# A Minibinder Against the Strands and Helices of a Restriction Endonuclease

A phenylalanine near the end of the target chain offered a partner two kinds of recognition: an aromatic ring for nonpolar contact and a strand backbone for hydrogen bonding. The target was a type I restriction endonuclease from Campylobacter, and the binder was a 74-residue miniprotein. All structures and outcomes described here were computed, and none was measured in an assay.

Target sequence: MDEVKVKIKEIANNIEKLAASITTEEATKNAFIMPFIRALGYDVFNPLEVMPEYTQDIGTKQGERIDYAIFQNNEPVLLVECKKIGAELNAKNESQLLRYFNVSRAKFAILTNGRDYKFYTDLEEKNIMDTTPFLSF

Starting binder: QNFSLDPRIVPNFPGRMPAPIAYLIPFLYDEYSDDDDDDDEIIIAILQDILDNPQNYTPEEIRETRRELERRQQ

Predicted complex (target, then binder):
Amino acid sequence: MDEVKVKIKEIANNIEKLAASITTEEATKNAFIMPFIRALGYDVFNPLEVMPEYTQDIGTKQGERIDYAIFQNNEPVLLVECKKIGAELNAKNESQLLRYFNVSRAKFAILTNGRDYKFYTDLEEKNIMDTTPFLSF
Amino acid sequence: QNFSLDPRIVPNFPGRMPAPIAYLIPFLYDEYSDDDDDDDEIIIAILQDILDNPQNYTPEEIRETRRELERRQQ
């Protein structure tokens, strides 16, 4: 638990140093979001645990990909959608994330721009992603 | 940056919250919340939920959770 604290503080320091120089979603993912997923204790270099550019065939459109899916026991448990740093986070505009959540076994989703993190589940209607986060920071 | 947590998640997710998310919440309370007793009640409920559903977690996660729960209840 204390290791998470140290790692998250390091990410916050890196945001202060680098945010003005980072203008793309991919750079945001590399600099801030992947380190955060790793700080949670997930092996970001193992695609069986952290799968980048996640797709599924049922309930989704061709070419749609979620930025990351986190797996436990060979099941998706968490979906992560990323925006570039500085972007506004609004779950109502995230039709792709909503679509994936609503047909997935994963019960948690994260929407983030690398600085702000919003966590969603299905508190209002079972199997339907809420538009109000249950955890944000 | 505003920290917020909806306390309804505890009774709605018995044994289904991934341990890393469950462990993140106590850290966020410690970092962003004013020190008060109500925060400990939510944290204790989250940790107890893990211990009540050990089939969903690794033995290491259960041991860590038990140690943290004991620390917060002393």
């Amino acid at each position: 638990m204390d290791e998470v604290k140290v790692k998250i503080k390091e990410i916050a320091n890196n945001i202060e140093k680098l945010a003005a120089s980072i203008t793309t979603e991919e750079a945001t993912k590399n600099a801030f979001i992947m380190p955060f997923i790793r700080a949670l204790g997930y092996d970001v270099f193992n695609p069986l645990e952290v799968m980048p550019e996640y797709t599924q065939d049922i309930g989704t459109k061709q070419g749609e990909r979620i930025d990351y899916a986190i797996f436990q026991n060979n099941e998706p448990v968490l979906l992560v959608e990323c925006k570039k740093i500085g972007a506004e986070l609004n779950a109502k505009n995230e039709s792709q994330l909503l679509r994936y959540f609503n047909v997935s076994r994963a019960k948690f989703a994260i929407l983030t721009n690398g600085r702000d993190y919003k966590f969603y589940t299905d508190l209002e209607e079972k199997n339907i992603m809420d538009t109000t986060p249950f955890l944000s920071f | 940056q505003n920290f917020s947590l909806d306390p309804r998640i505890v009774p709605n997710f018995p044994g289904r919250m991934p341990a890393p998310i469950a462990y993140l919440i106590p850290f966020l309370y410690d970092e962003y919340s004013d020190d008060d007793d109500d925060d400990d009640e939510i944290i204790i409920a989250i940790l107890q939920d893990i211990l009540d559903n050990p089939q969903n977690y690794t033995p290491e996660e259960i041991r860590e959770t038990r140690r943290e729960l004991e620390r917060r209840q002393q």

That phenylalanine, F134, lay beside target L135, S136 and F137, along the binder's N-terminal loop. Binder helix 1 faced target L123 and E124, while helix 2 reached toward the target helices bearing I8 and L40. Each mutant was made from, and compared with, the best design so far, called the baseline.

## The N-terminal loop and its surroundings

Under F3Y, L24G and L28F, the predicted interface became far weaker. Binder F3 had rested on target L135, L24 on L40 and F137, and L28 on L135 and F137. The mutant could not be placed reliably. Glycine removes a nonpolar side chain and tends to destabilize helices, making L24G a plausible but unisolated cause.

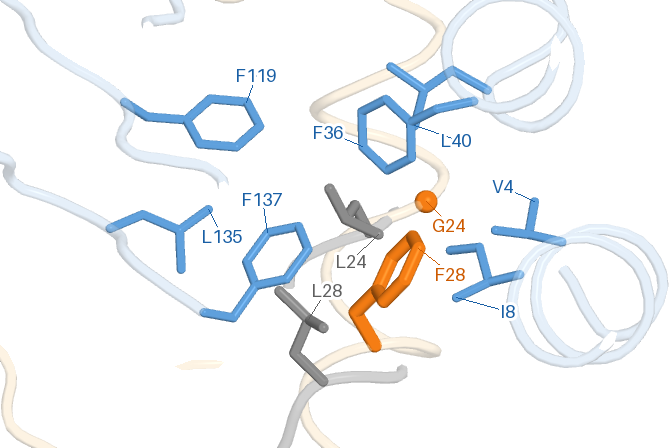
L28F and L24G laid onto the earlier pose near target L40, L135 and F137, with old side chains gray, new ones orange and target residues blue. Throughout, dashed lines are the polar contacts of just the one model drawn; the description keeps to bonds found in a majority of the models.

The modelled interaction suffered with F3K alone, and the binding geometry was again uncertain. Lysine put a charge where a ring had covered target L135, which suggested that this leucine needed a nonpolar partner.

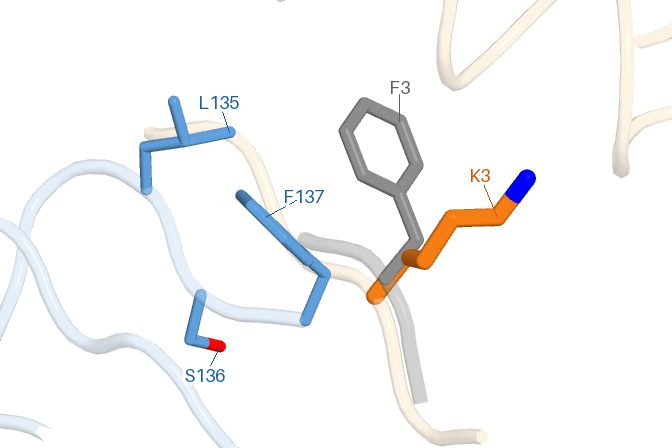
F3K beside target L135, S136 and F137.

Predicted affinity after F3G, D6E and I9V stood far below that of the baseline. Binder D6 and I9 had both touched target F134, and no dependable arrangement emerged for their replacements. Removing the ring from target L135 may have contributed, although the three effects could not be separated.

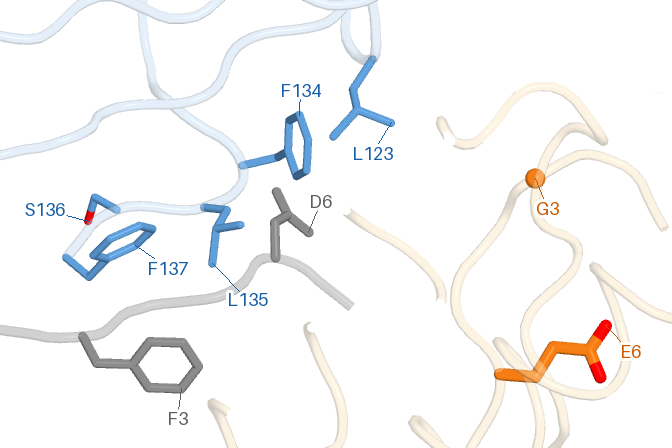
F3G and D6E laid onto the earlier pose near target L123, F134 and L135.

Introduced together, Q1H and D6N conserved the computed affinity. Binder position 1 made no lasting contact in either form. N6 lost the aspartate's contact with target L123 but kept the backbone hydrogen bond to F134, so the negative charge appeared dispensable. Neither mutation was retained.

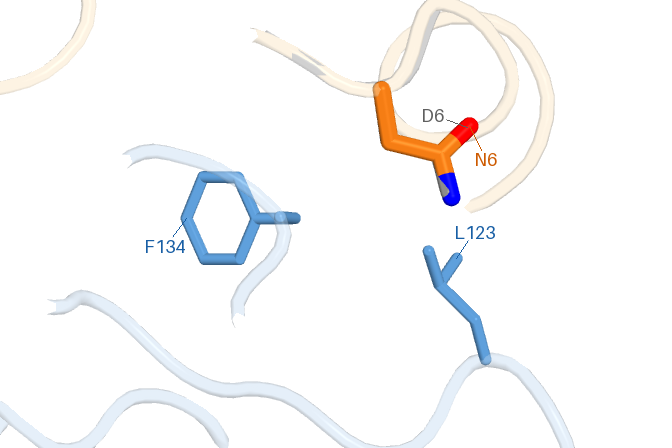
D6N beside target L123 and F134.

With V10L and D52Q, the predicted interface became neither stronger nor weaker. These positions, in binder helices 1 and 3, had no steady hold on the target before or after, and the starting design remained the baseline.

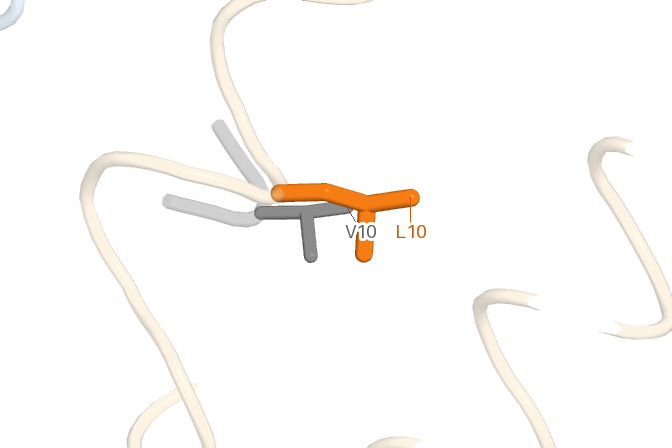
V10L, with no target residue near enough to be drawn.

## Helix 2 and the nonpolar face

The modelled interaction benefited greatly from L24I, which became the baseline. Leucine had touched target L40 and F137, whereas isoleucine kept L40 and reached V4 and I8 on the target's first helix. Elsewhere, binder Y32 gained target F137, while binder N12, F13 and Y23 lost contacts. Isoleucine is the same size as leucine but branches nearer the backbone, so the gain probably came from shape.

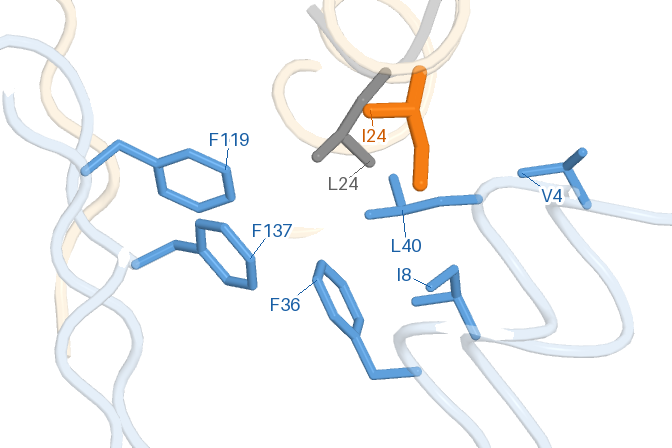
L24I among target V4, I8, L40 and F137.

Expected affinity after I21A and F27L fell far below that of the new baseline. Binder I21 had lain against target F119, and F27 against D2, V4 and K5. Both mutations shrank the contact face of helix 2, perhaps explaining why the mutant had no well-defined placement.

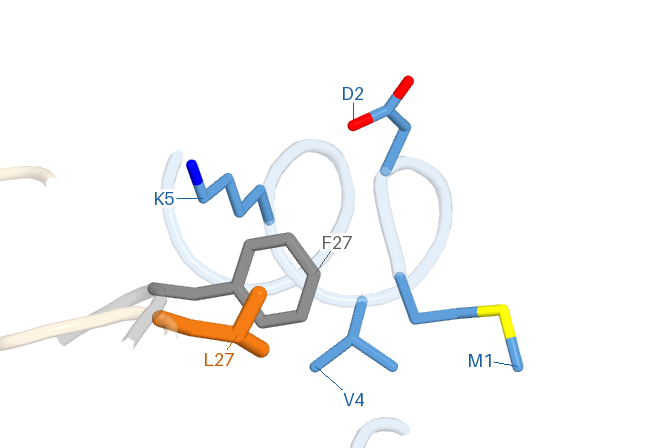
F27L near target M1, D2, V4 and K5.

P18V and Y32L together severely compromised predicted affinity. Binder position 18 still touched target F108, and position 32 still touched F137, so these contacts explained little. Binder I24 did lose target I8, and removing proline may have loosened the loop leading into helix 2.

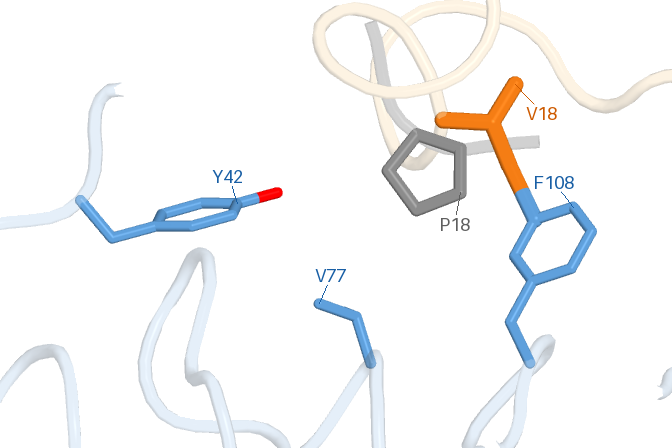
P18V near target Y42, V77 and F108.

## Helix 1 and the flanking contacts

Under I9V, the computed interface held its strength. The smaller side chain kept target F134 and also touched L123, apparently an adequate fit in this setting. The mutation was not carried forward.

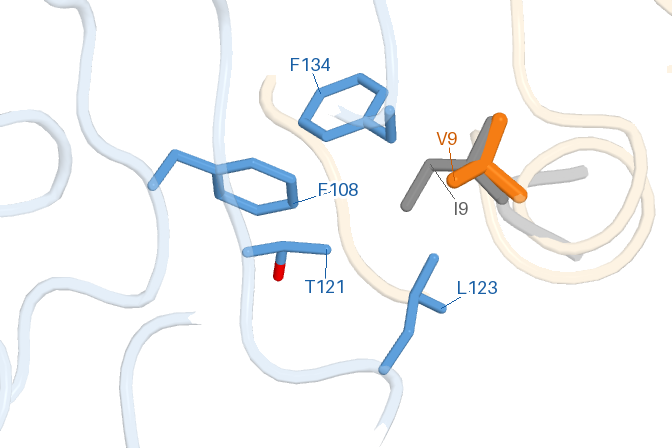
I9V among target F108, T121, L123 and F134.

The predicted interaction benefited from F13K and E31K, and both entered the baseline. Binder F13 had leaned on target L123, while K13 just grazed D122, whose negative charge may have favored lysine. Position 31 gave up a marginal contact with target K9. Binder Y23 also gained a hydrogen bond to target D2, and F27 reached target I8. Neither mutation could be credited alone.

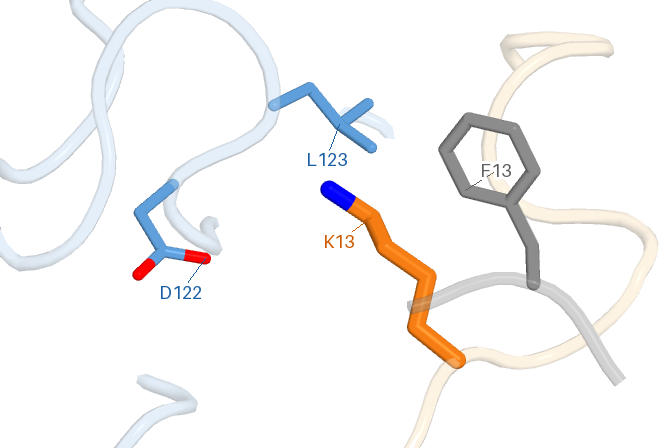
F13K beside target D122 and L123.

After R8E, P18I and K31S, computed affinity stood far below the baseline, and the binder sat differently. Binder R8 had touched target L123 and formed a salt bridge with E124, but E8 did neither. Position 18 moved from target F108 to Y42 and E49, and S31 only brushed target K5. Charge reversal opposite E124 and loss of the proline were both plausible causes.

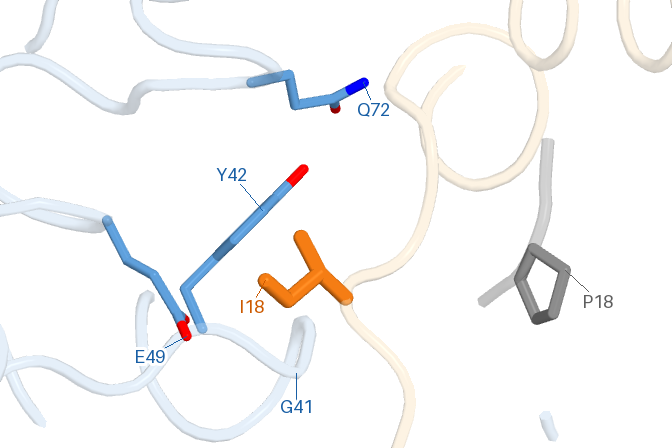
P18I near target Y42 and E49, with the old binder laid onto the new pose.

Introduced into the current baseline, I9V severely compromised predicted affinity. Valine still touched target F134, but binder M17 lost target F108, and Y23 lost its hydrogen bond to target D2. The same mutation had been neutral before F13K and E31K, so its cost appeared to depend on the surrounding sequence. The local contact did not explain the difference.

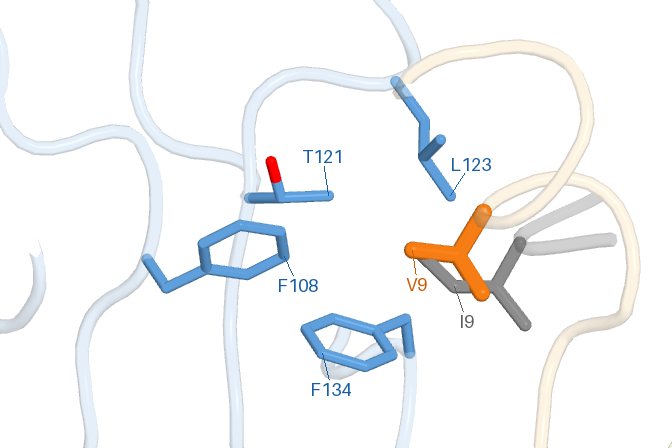
I9V with target F108, T121, L123 and F134.

Under R8Q and Y23W, the modelled interface became far weaker and the binder shifted. Q8 lost the arginine's contacts with target L123 and E124, while W23 lost the tyrosine's with D2 and V4. Glutamine lacks the charge for a salt bridge, and tryptophan is bulkier than tyrosine and has no hydroxyl, so either could have been responsible.

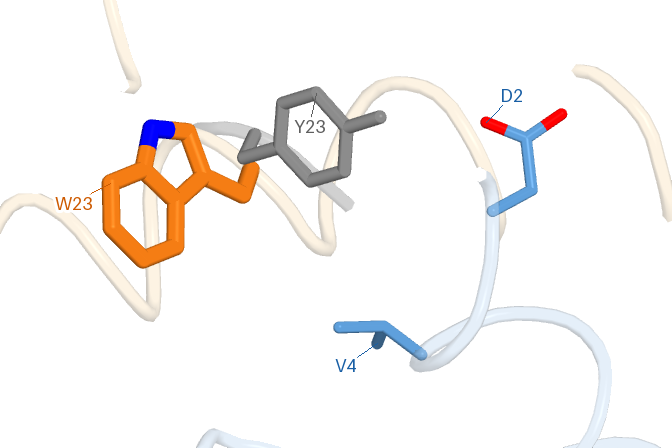
Y23W near target D2 and V4.

## Around the nonpolar center

The predicted interaction suffered greatly with F3I and I24L. Binder I3 still met target L135, but the restored L24 left target V4 and I8 for F36 and F137, keeping L40. This agreed with the earlier advantage of isoleucine at position 24, although losing the ring at position 3 may have added to the cost.

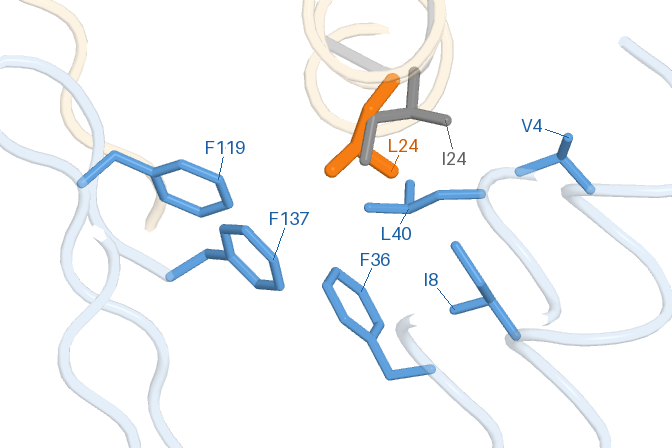
I24L among target V4, I8, F36, L40 and F137.

Expected affinity after Q1D and F27Q lay far below the baseline. Binder position 1 stayed free of steady contact. F27 had spanned target K5, I8 and K9, whereas glutamine scarcely reached K5, making it the likelier cause. Lysines have long hydrocarbon stems, which can join an isoleucine in forming a seat for an aromatic ring.

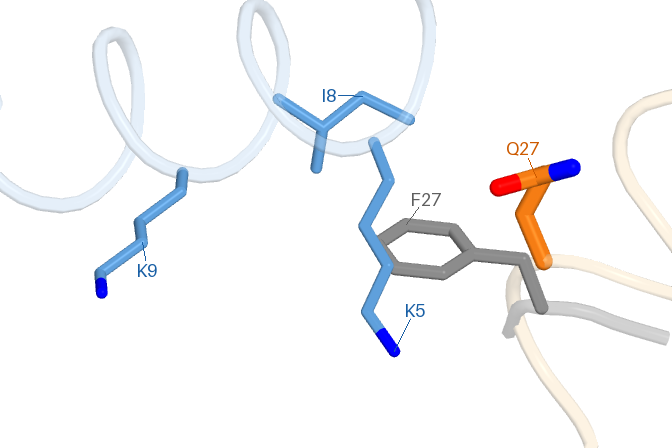
F27Q beside target K5, I8 and K9.

On its own, I9M gave a greatly reduced computed affinity. Methionine kept target F134 and added F108 and L123, yet binder M17 lost target F108 and Y23 lost target D2. As with valine on this baseline, a change of shape at position 9 may have disturbed the fit elsewhere.

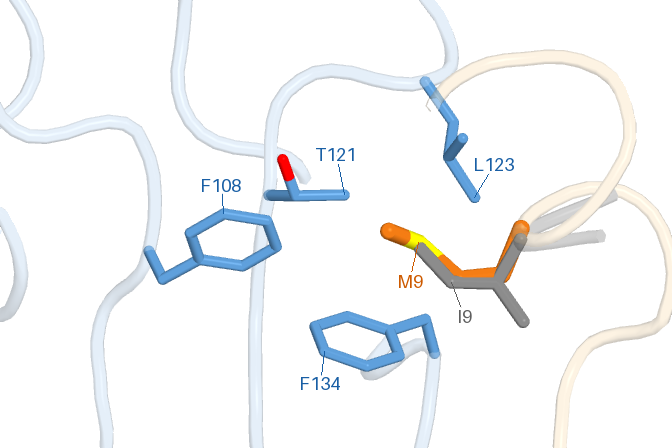
I9M among target F108, T121, L123 and F134.

With P20D, the predicted interface became weaker. The proline, early in binder helix 2, had nestled against target L40 and Y42. Aspartate replaced those contacts with a hydrogen bond to Y42, which probably did not repay the cost of bringing a charge to a nonpolar patch.

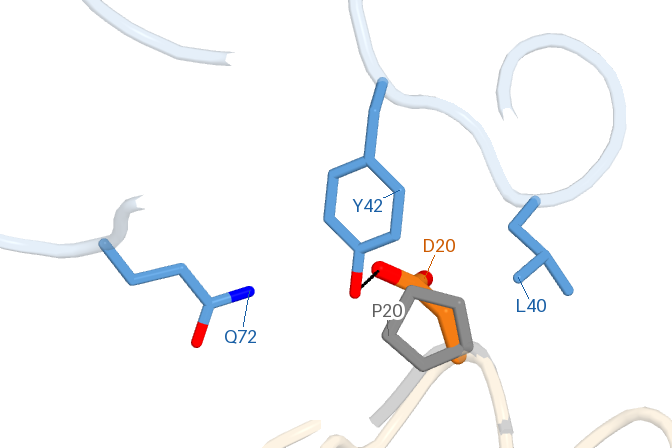
P20D near target L40, Y42 and Q72.

## The strand edge and the charged rim

The modelled interaction benefited from S4T, M17I and K31E, and all were carried forward. Binder T4 kept the backbone pairing with target S136 and added hydrogen bonding to that residue. E31 formed a salt bridge with target K9, binder L5 regained target F134, and I17 retained only a light touch on target F108. The polar contacts offered a reasonable explanation, but no mutation was isolated.

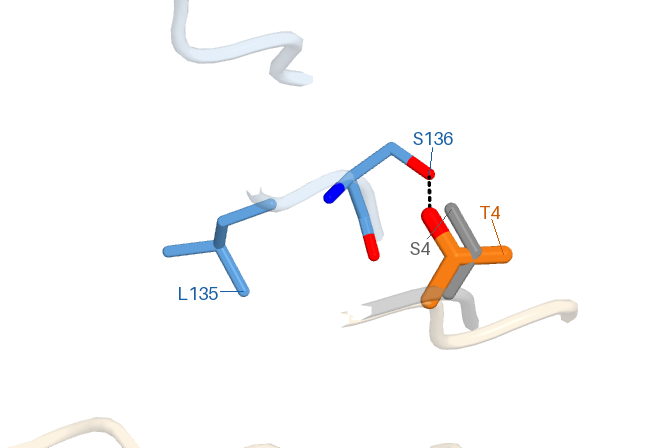
S4T beside target L135 and S136.

Predicted affinity after F3Y, L5S and I9Y stood far below that baseline. The original side chains had together covered target F134 and L135. The mutant adopted a different pose in which none of the replacements held the target, suggesting that this nonpolar stretch tolerated the combined changes in size and polarity poorly.

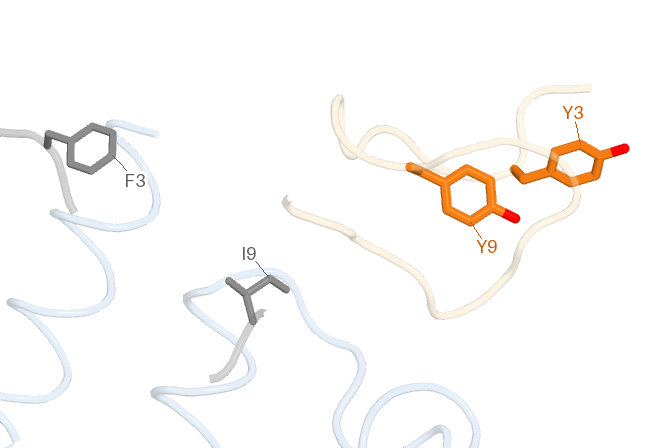
I9Y and F3Y, with the old binder laid onto the new pose and no target residue near enough to be drawn.

## The interface as a whole

The best design carried S4T, F13K, M17I and L24I, with position 31 returned to glutamate. Its predicted binding was far better than that of the starting design, and its interface was modelled with confidence.

Final binder: QNFTLDPRIVPNKPGRIPAPIAYIIPFLYDEYSDDDDDDDEIIIAILQDILDNPQNYTPEEIRETRRELERRQQ

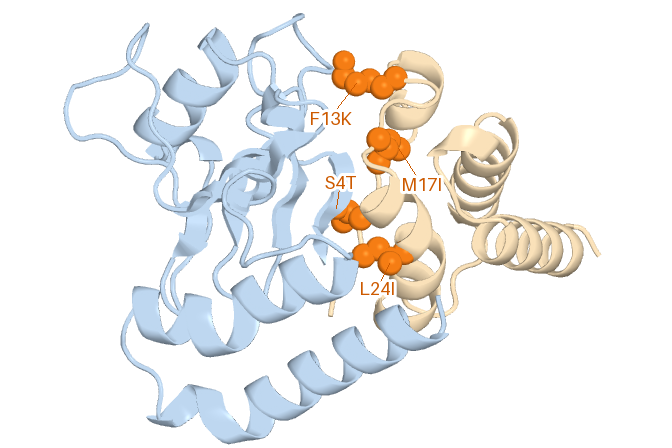
The final complex, with the target pale blue, the binder pale orange and side chains that differ from the start as orange spheres.

Along the target's F134 strand, the predictions favored backbone hydrogen bonds from binder positions 4 and 6, flanked by nonpolar F3, L5 and I9. Position 6 accepted aspartate or asparagine, whereas isoleucine was the safest choice at position 9. On helix 2, the clearest preference was isoleucine at 24, facing target V4, I8 and L40. Around it, the favored design kept proline at 20, a substantial aliphatic side chain at 21 and aromatic rings at 23, 27 and 32, although only the proline was tested alone.

At the rim, the predictions favored a design with complementary charges: binder R8, K13 and E31 opposite target E124, D122 and K9, respectively. This evidence came from combined mutations, and both lysine and glutamate at 31 appeared in improved mutants. The predictions argued against placing charges on the nonpolar patches, shrinking the contact face of helix 2, or assuming that a conservative mutation tolerated in one binder would be tolerated in the next.